# Mutating a minibinder against a GINS family protein

The target is a DNA replication complex GINS family protein from Candidatus Micrarchaeota.

Target sequence: MADALPPETKLEIYRLVLQRYKDLINEKEALTISEIRQKVSPYNDLVRKIRDEITKDMVPYNSKTQFFDAAQRAISHVREIRTCEFAFSFWMSFEEIERLKIATAMDKAILLAALLRSLESEDVRVVVTSRGRPYVRFSTEERRYLFVPESGSLLVGEDALEVFSNDNVSYSFSDLMYENHEEQ

Starting binder sequence: SMADLHDQSQRITREHASESKGELIIRIFDFVDEKSKSLSPDDGRILMNMALAVLEQALRKRGESLFN

This is the structural model for those sequences.
């Protein structure tokens, strides 16, 4: 007869598995500044595919007149991805995000930033706060926007500034740049 | 779907909120082990990391943590 393990034995085993898993993931998922920047990858095949779908009725795409409409479609795409959290540092590929339709706030922010870069935004960046909360900041000619991955909200003006009043910006990045905001 | 598995993880912690930390760890690991049988190794790792985050959140609401 195959018996289930006693609960105390199961727990001891699961705690060992948990600790080993934590050690292995944290070791393998640590990224340099250059590697973090490269996560915002506007030339990725899947990003290009999504971008082409978003702009299929905008051919040829003219960013000067069509960027905000296209950006709203990119935001709508990312809003459909359910937000989750991970217990340990773990980076999902864009393929995994699109296939599973679930991702962390950070992975959603990176995907949106890559999409907006593929739509020819040069000022988009992922903004990460001291508490580790990610946002996507981008501009049109006259307005700066802040996207909140968890809620899907798109904020402007004072509402966007209020996000940081109790949670300072720590760093920001895209494939084009990395900035440390600790001195501000 | 992975969204359904996320919901199930949350339901486990909610339905068993009165159980000890050890009992909740066992429930979550048993759930992940069972569901991972039908997933790729990569998807199994995603499920594990996600389900453990759900558990950590539930434990923190009661002043506890997975790692003491």
């Amino acid at each position: 007869m195959a018996d289930a393990l006693p609960p105390e034995t199961k727990l001891e085993i699961y705690r060992l598995v948990l600790q080993r898993y934590k050690d292995l993931i944290n070791e393998k998922e640590a990224l340099t500044i250059s590697e973090i920047r490269q996560k915002v990858s506007p030339y990725n095949d899947l990003v290009r595919k999504i971008r082409d779908e978003i702009t299929k009725d905008m051919v040829p795409y003219n960013s000067k007149t069509q960027f905000f409409d296209a950006a709203q479609r990119a935001i709508s795409h990312v809003r459909e991805i359910r937000t989750c959290e991970f217990a340990f540092s773990f980076w999902m590929s864009f393929e995994e995000i699109e296939r599973l339709k679930i991702a962390t706030a950070m992975d959603k922010a990176i995907l949106l930033a890559a999409l907006l870069r593929s739509l020819e935004s040069e000022d988009v960046r992922v903004v990460v706060t001291s508490r580790g909360r990610p946002y996507v900041r981008f501009s049109t000619e006259e307005r700066r926007y802040l996207f909140v991955p968890e809620s899907g909200s798109l904020l402007v003006g004072e509402d966007a500034l209020e996000v940081f009043s109790n949670d300072n910006v720590s760093y920001s990045f895209s494939d084009l740049m990395y900035e440390n905001h600790e001195e501000q | 779907s992975m969204a359904d598995l996320h919901d199930q993880s949350q339901r486990i912690t909610r339905e068993h909120a009165s159980e000890s930390k050890g009992e909740l760890i066992i429930r979550i690991f048993d759930f992940v082990d069972e569901k991972s049988k039908s997933l790729s190794p990569d998807d199994g790792r995603i499920l594990m990391n996600m389900a453990l985050a759900v558990l950590e959140q539930a434990l923190r609401k009661r002043g506890e943590s997975l790692f003491n």

Every structure and outcome here came from prediction, not from laboratory measurement.

## 1. K21R+I26M+A53V+L66F

K21R+I26M+A53V+L66F was predicted to be unfavorable for binding relative to the starting design, the first reference. On binder helix 2, I26 had lain against target P7, K10, L11 and Y14, whereas methionine reached only L11. Binder D30 also lost its salt bridge to target K10. R21 remained a positive charge beside target R15, V53 retained alanine's partners, and F66 added contact with R15. The loosened helix 2 is a plausible cause, though no mutation was isolated.

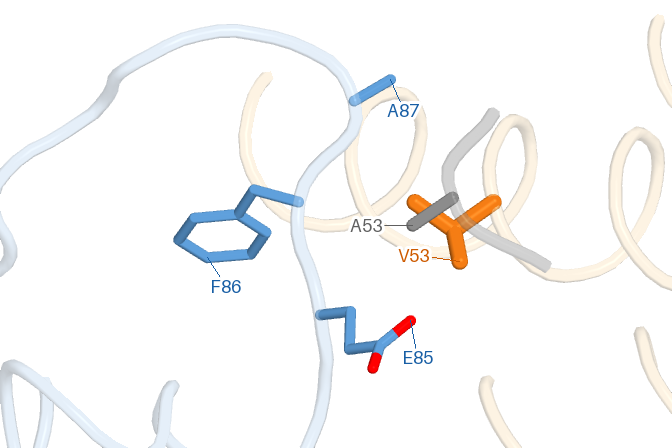
A53V beside target E85, F86 and A87, with the old side chain gray, the new one orange and target residues blue. Throughout, dashed lines are the polar contacts of just the one model drawn; the text counts only contacts that most of the models share.

## 2. N49L+A53D+L66Y+F67W

The takeaway for N49L+A53D+L66Y+F67W: predicted binding deteriorated sharply. The variant could not be placed reliably, so only the old contacts offer clues. On binder helix 3, N49 had hydrogen-bonded to the backbone of target A87 and F88, which a leucine side chain cannot do. A53D put an acid near target E85, and the other mutations enlarged binder tail residues that had met target L18.

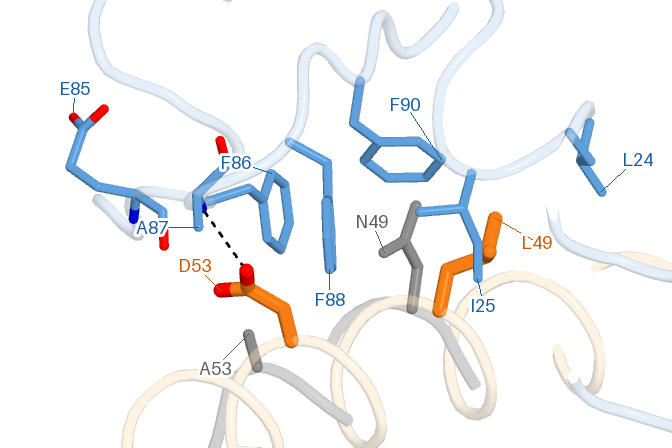
N49L and A53D with target residues including E85, F86, A87 and F88.

## 3. F29L+L52Y

Relative to the reference, F29L+L52Y was predicted to disfavor complex formation. On binder helix 2, leucine kept target Y14 and L18 but missed V17. On helix 3, tyrosine added target Y21 and A87 to the contacts of L52, while binder F67 shifted from target K22 and F88 to Q19. Either the missing phenyl ring or a displaced tail may have cost more than tyrosine gained.

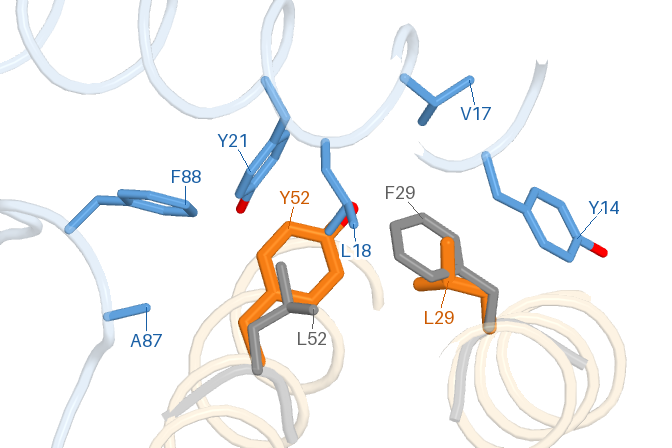
F29L and L52Y among target Y14, V17, L18, Y21, A87 and F88.

## 4. M48I

M48I had essentially no effect on predicted binding. Both side chains, on binder helix 3, rested against target Y21, suggesting that either hydrophobic shape could cover this ring. A new hydrogen bond from binder D33 to target Y14 brought no evident benefit, and the reference stayed.

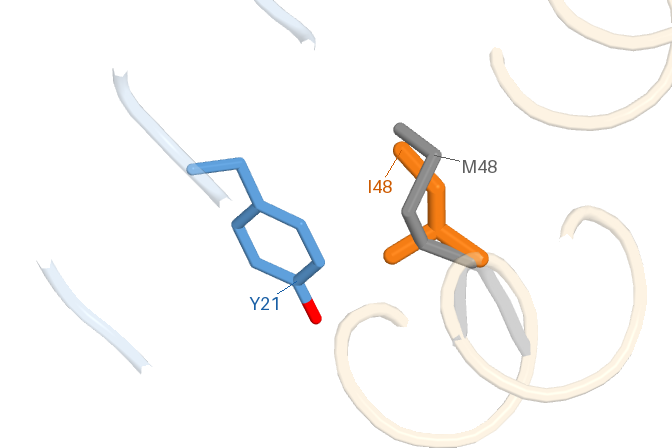
M48I next to target Y21.

## 5. M50Y+A53V

For M50Y+A53V, the computed verdict was much weaker binding, and the complex had no trustworthy arrangement. Binder M50 had lain against target C84 and F86, with A53 a helical turn away against E85, F86 and A87. A rigid ring and a branched side chain may have crowded this target loop, although their effects could not be separated.

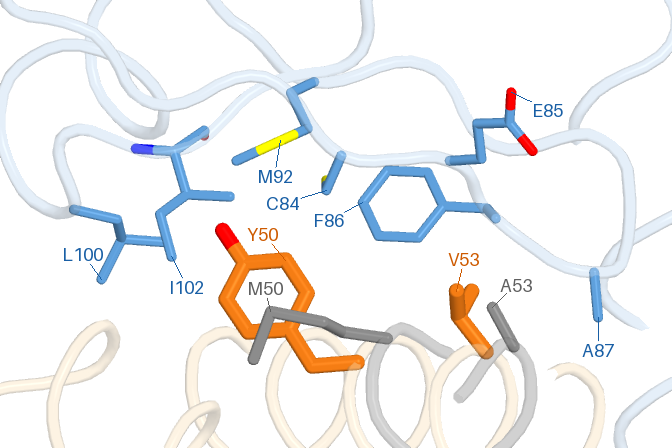
M50Y and A53V with target residues including C84, E85, F86 and A87.

## 6. A53G+L66A

A53G+L66A seemed, in the prediction, to leave complex formation unaffected, so the reference stood. G53 only grazed the target loop, and A66 in the binder tail largely gave up target L18. Binder N49 and L52 traded target F88 for Y21, while binder Q57 settled against target E85. Gains and losses may have cancelled.

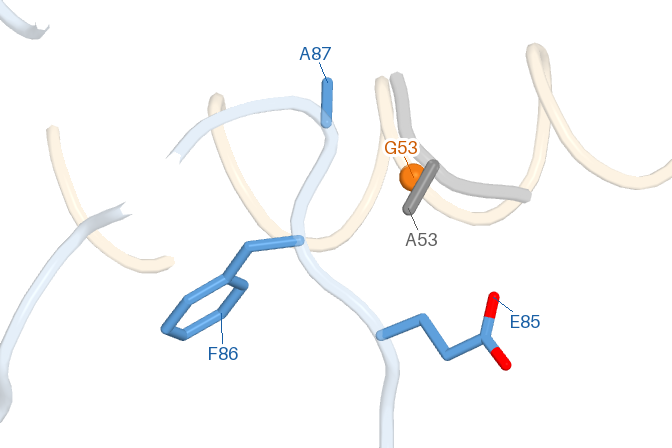
A53G beside target E85, F86 and A87.

## 7. K21P

K21P was neutral in the model and was not kept. On binder helix 2, lysine had sat near the like charge of target R15, while proline had no consistent partner. Binder L66 gained a backbone hydrogen bond to R15, and binder N49 and L52 lost their packing against target F88. Any relief of repulsion was apparently small or offset.

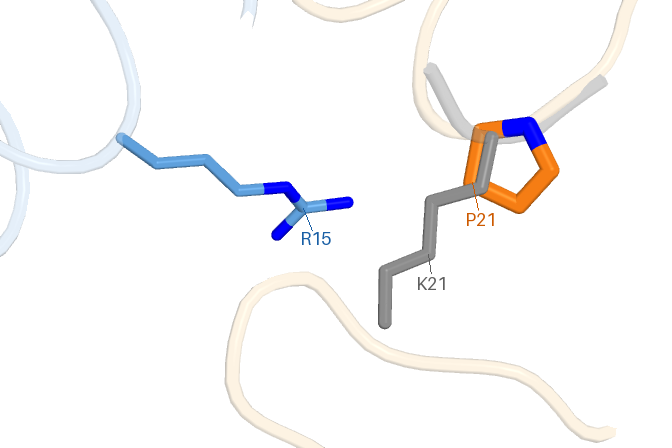
K21P near target R15.

## 8. Q10Y+M48V+M50H+F67Q

The takeaway for Q10Y+M48V+M50H+F67Q: expected binding fell steeply, with no dependable model of the complex. Binder Q10 had only brushed target R82, but M50 had covered target C84 and F86, and F67 had met target L18, K22 and F88. Making those two hydrophobic positions polar may have done the damage. M48V also shortened the side chain facing target Y21.

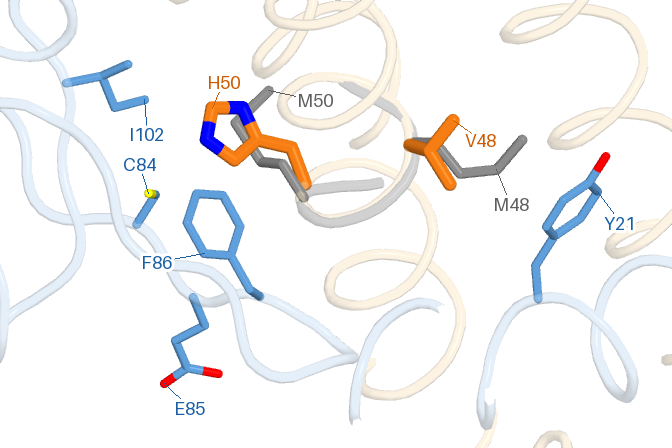
M48V and M50H with target Y21, C84, E85, F86 and I102.

## 9. F29L+A53G

Against the reference, F29L+A53G was predicted to favor complex formation, and it became the new reference. Both mutations shed contact: L29 lost target V17, and G53 scarcely met the target loop. Elsewhere, binder I25, D30 and I46 gained target L18, Y14 and M92, respectively, while some packing against target F86 and F88 disappeared. The binder may have reseated itself, but this variant alone could not assign credit.

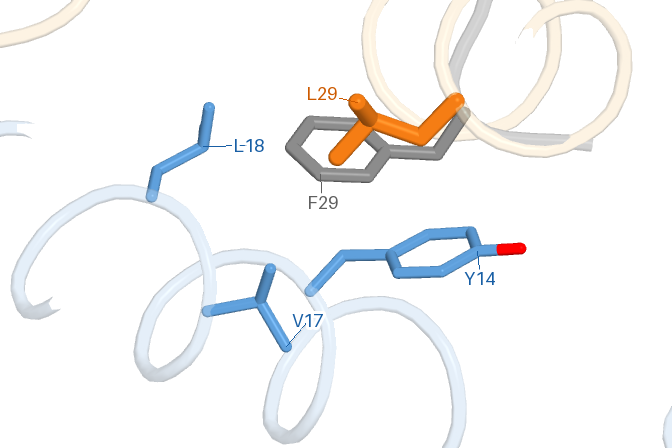
F29L facing target Y14, V17 and L18.

## 10. I26L+D43I

I26L+D43I made no appreciable difference to modelled binding and was left behind. Binder L26 kept target K10, L11 and Y14 and added P7. On helix 3, D43I exchanged a salt bridge with target R99 for nonpolar contact with R99 and L100, and binder R45 lost its backbone hydrogen bond to target Y21. The salt bridge therefore appeared replaceable, at least in this pairing.

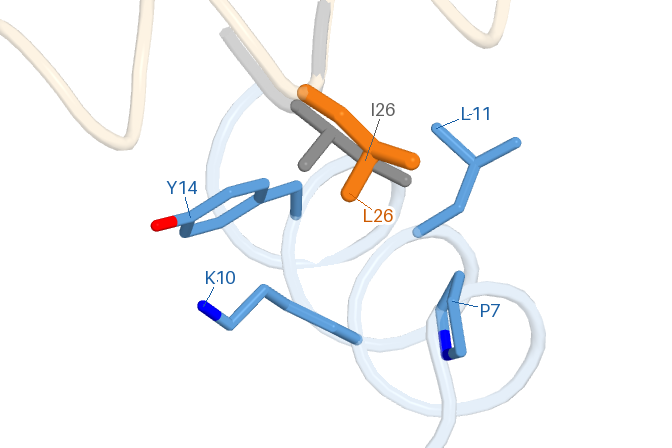
I26L against target P7, K10, L11 and Y14.

## 11. I25T+L29R+L52M+L66A

For I25T+L29R+L52M+L66A, the forecast was poorer binding. Binder T25 swapped target L11 and L18 for Y14, and R29 kept only Y14. Binder D30 lost its interactions with target K10 and Y14, whereas M52 still met L18 and position 66 remained marginal. Polar side chains on helix 2 probably suited the hydrophobic face of the target helix poorly, though none was tried alone.

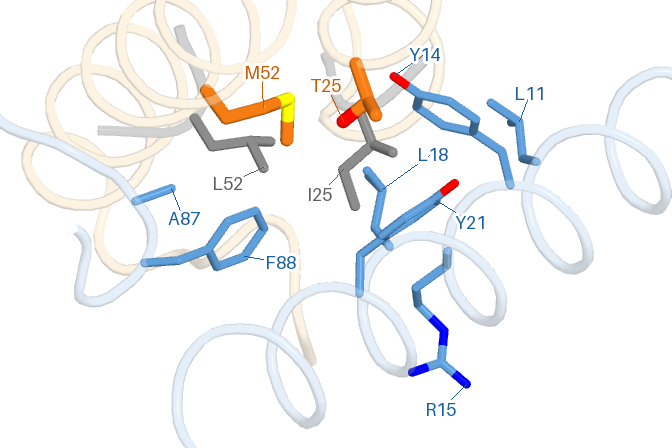
I25T and L52M with target residues including L11, Y14 and L18.

## 12. G53A

Compared with the reference, G53A was predicted to disfavor complex formation. The restored methyl group touched target E85, F86 and A87, and binder I46 regained F86. However, binder N49 lost target Y21, and binder Q57 no longer lay against E85. Glycine may have let helix 3 sit more comfortably along the loop. This reversion pointed to A53G as the useful mutation in variant 9, although it had brought no net gain alongside L66A.

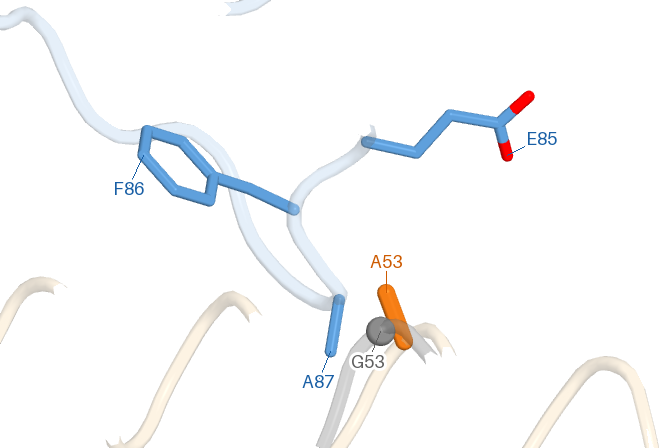
G53A beside target E85, F86 and A87.

## 13. H6F+G22A+R45Y+Q57K

H6F+G22A+R45Y+Q57K was favorable for predicted binding and became the reference. On binder helix 1, F6 kept target R82, C84 and I102 without histidine's hydrogen bond. A22 made firmer contact with target L11, and Y45 traded a backbone hydrogen bond to target Y21 for packing against F90. K57 hardly engaged target E85, despite their opposite charges. Binder I46, N49 and M50 gained target F86, F88 and I102, respectively, while binder I25 and L29 lost L18. Better nonpolar coverage may explain the gain, which belonged to the whole set.

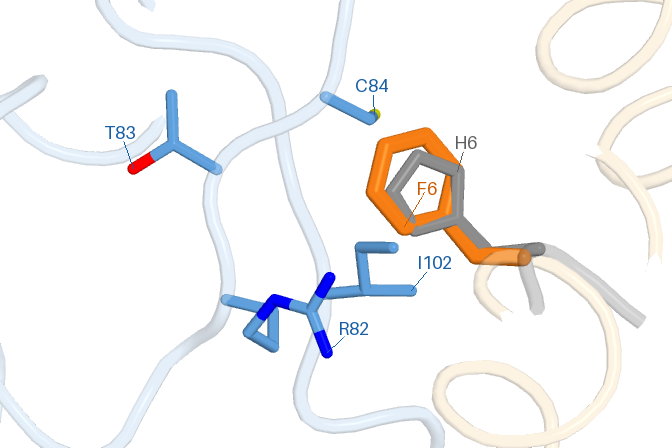
H6F beside target R82, T83, C84 and I102.

## 14. M2Q+D43E+I46V+G53V

The takeaway for M2Q+D43E+I46V+G53V: predicted binding dropped heavily, and no credible placement emerged. Binder M2 had covered target L100 and I102, and I46 had spanned target F86, F90, E96 and L100. Making the first polar and the second smaller could have weakened that patch, while V53 added bulk beside the target loop. D43E conserved the charge that had paired with target R99, making it a less likely culprit.

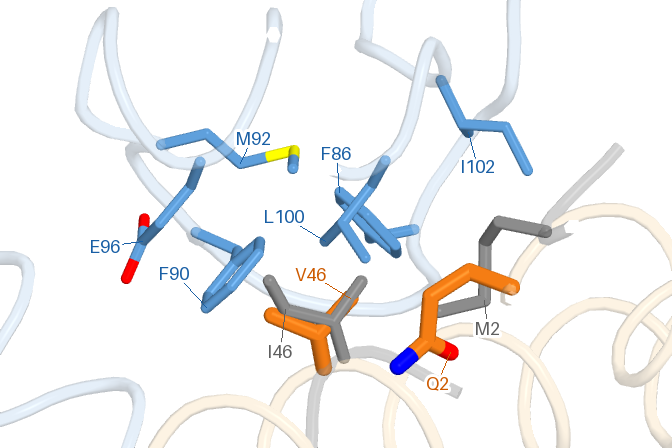
M2Q and I46V with target F86, F90, M92, E96, L100 and I102.

## 15. M2F+N49K

Relative to the reference, M2F+N49K was predicted to disfavor complex formation strongly. Binder F2 kept target L100 but lost I102. K49 turned toward target I25 and F90 and formed a salt bridge with target E29, giving up asparagine's hydrogen bonds to the A87 and F88 backbone. Binder I46 and M50 also lost target F86 and C84, respectively. Detachment from this loop probably outweighed the new ion pair, though M2F may have contributed.

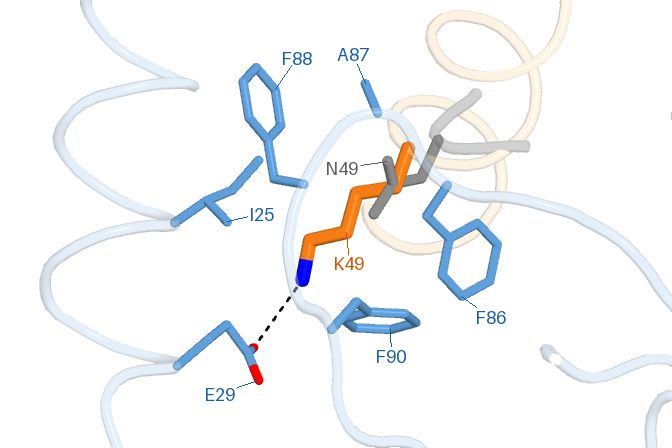
N49K among target I25, E29, F86, A87, F88 and F90.

## 16. L29F

L29F was favorable for computed binding and was kept. Leucine on binder helix 2 had by now touched only target Y14, whereas phenylalanine spanned Y14, V17 and L18. Binder D33 also gained a hydrogen bond to Y14. The larger ring likely covered this hydrophobic surface better, which suggested that variant 9 had improved despite F29L.

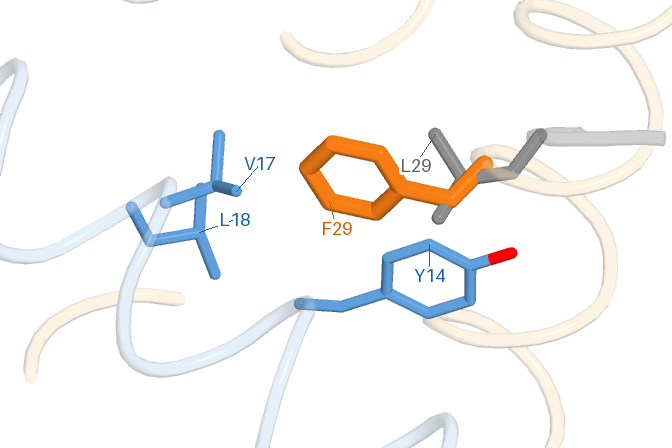
L29F facing target Y14, V17 and L18.

## What the target wants from a binder

The best design was variant 16, which differed from the start by H6F+G22A+R45Y+A53G+Q57K. Its interface was modelled with confidence, and its predicted binding was far better than that of the starting design.

Final binder sequence: SMADLFDQSQRITREHASESKAELIIRIFDFVDEKSKSLSPDDGYILMNMALGVLEKALRKRGESLFN

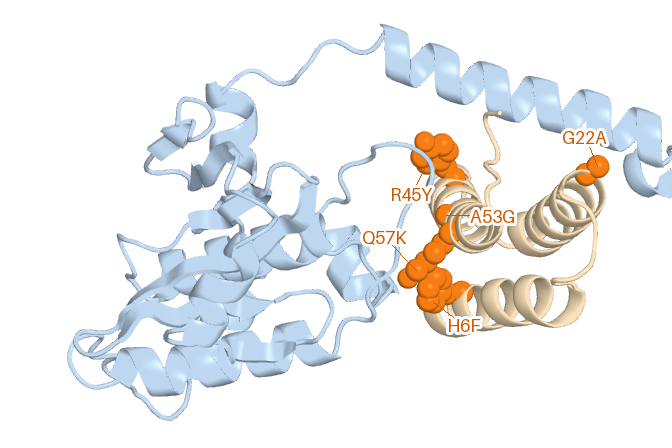
The whole final complex, with the target pale blue, the binder pale orange and side chains that differ from the start as orange spheres.

Against the target helix bearing L11, Y14, V17 and L18, the predictions favored hydrophobic side chains on binder helix 2. Phenylalanine at 29 had direct support, accompanied by A22, I25 and either isoleucine or leucine at 26. Binder D30 supplied an acid for target K10 and a hydrogen bond to Y14.

Along the target loop from C84 to F90, they favored glycine at binder position 53, asparagine at 49 to bond with the backbone, and nonpolar I46 and M50. Binder M2 and F6 covered the area around target I102, Y45 and M48 met target Y21, and F67 lay against target K22 and F88. Apart from positions 29 and 53, these preferences rested on contacts and combined mutations. Binder positions 21, 43 and 48 tolerated some change.

The predictions argued against bulk at binder position 53, replacing N49, aromatic rings at 50, and polar side chains at 2, 25, 29 or 67, although most of these were tried only in combination. Additional contacts did not reliably help, and leaving room beside the target loop appeared to be worth more than filling it.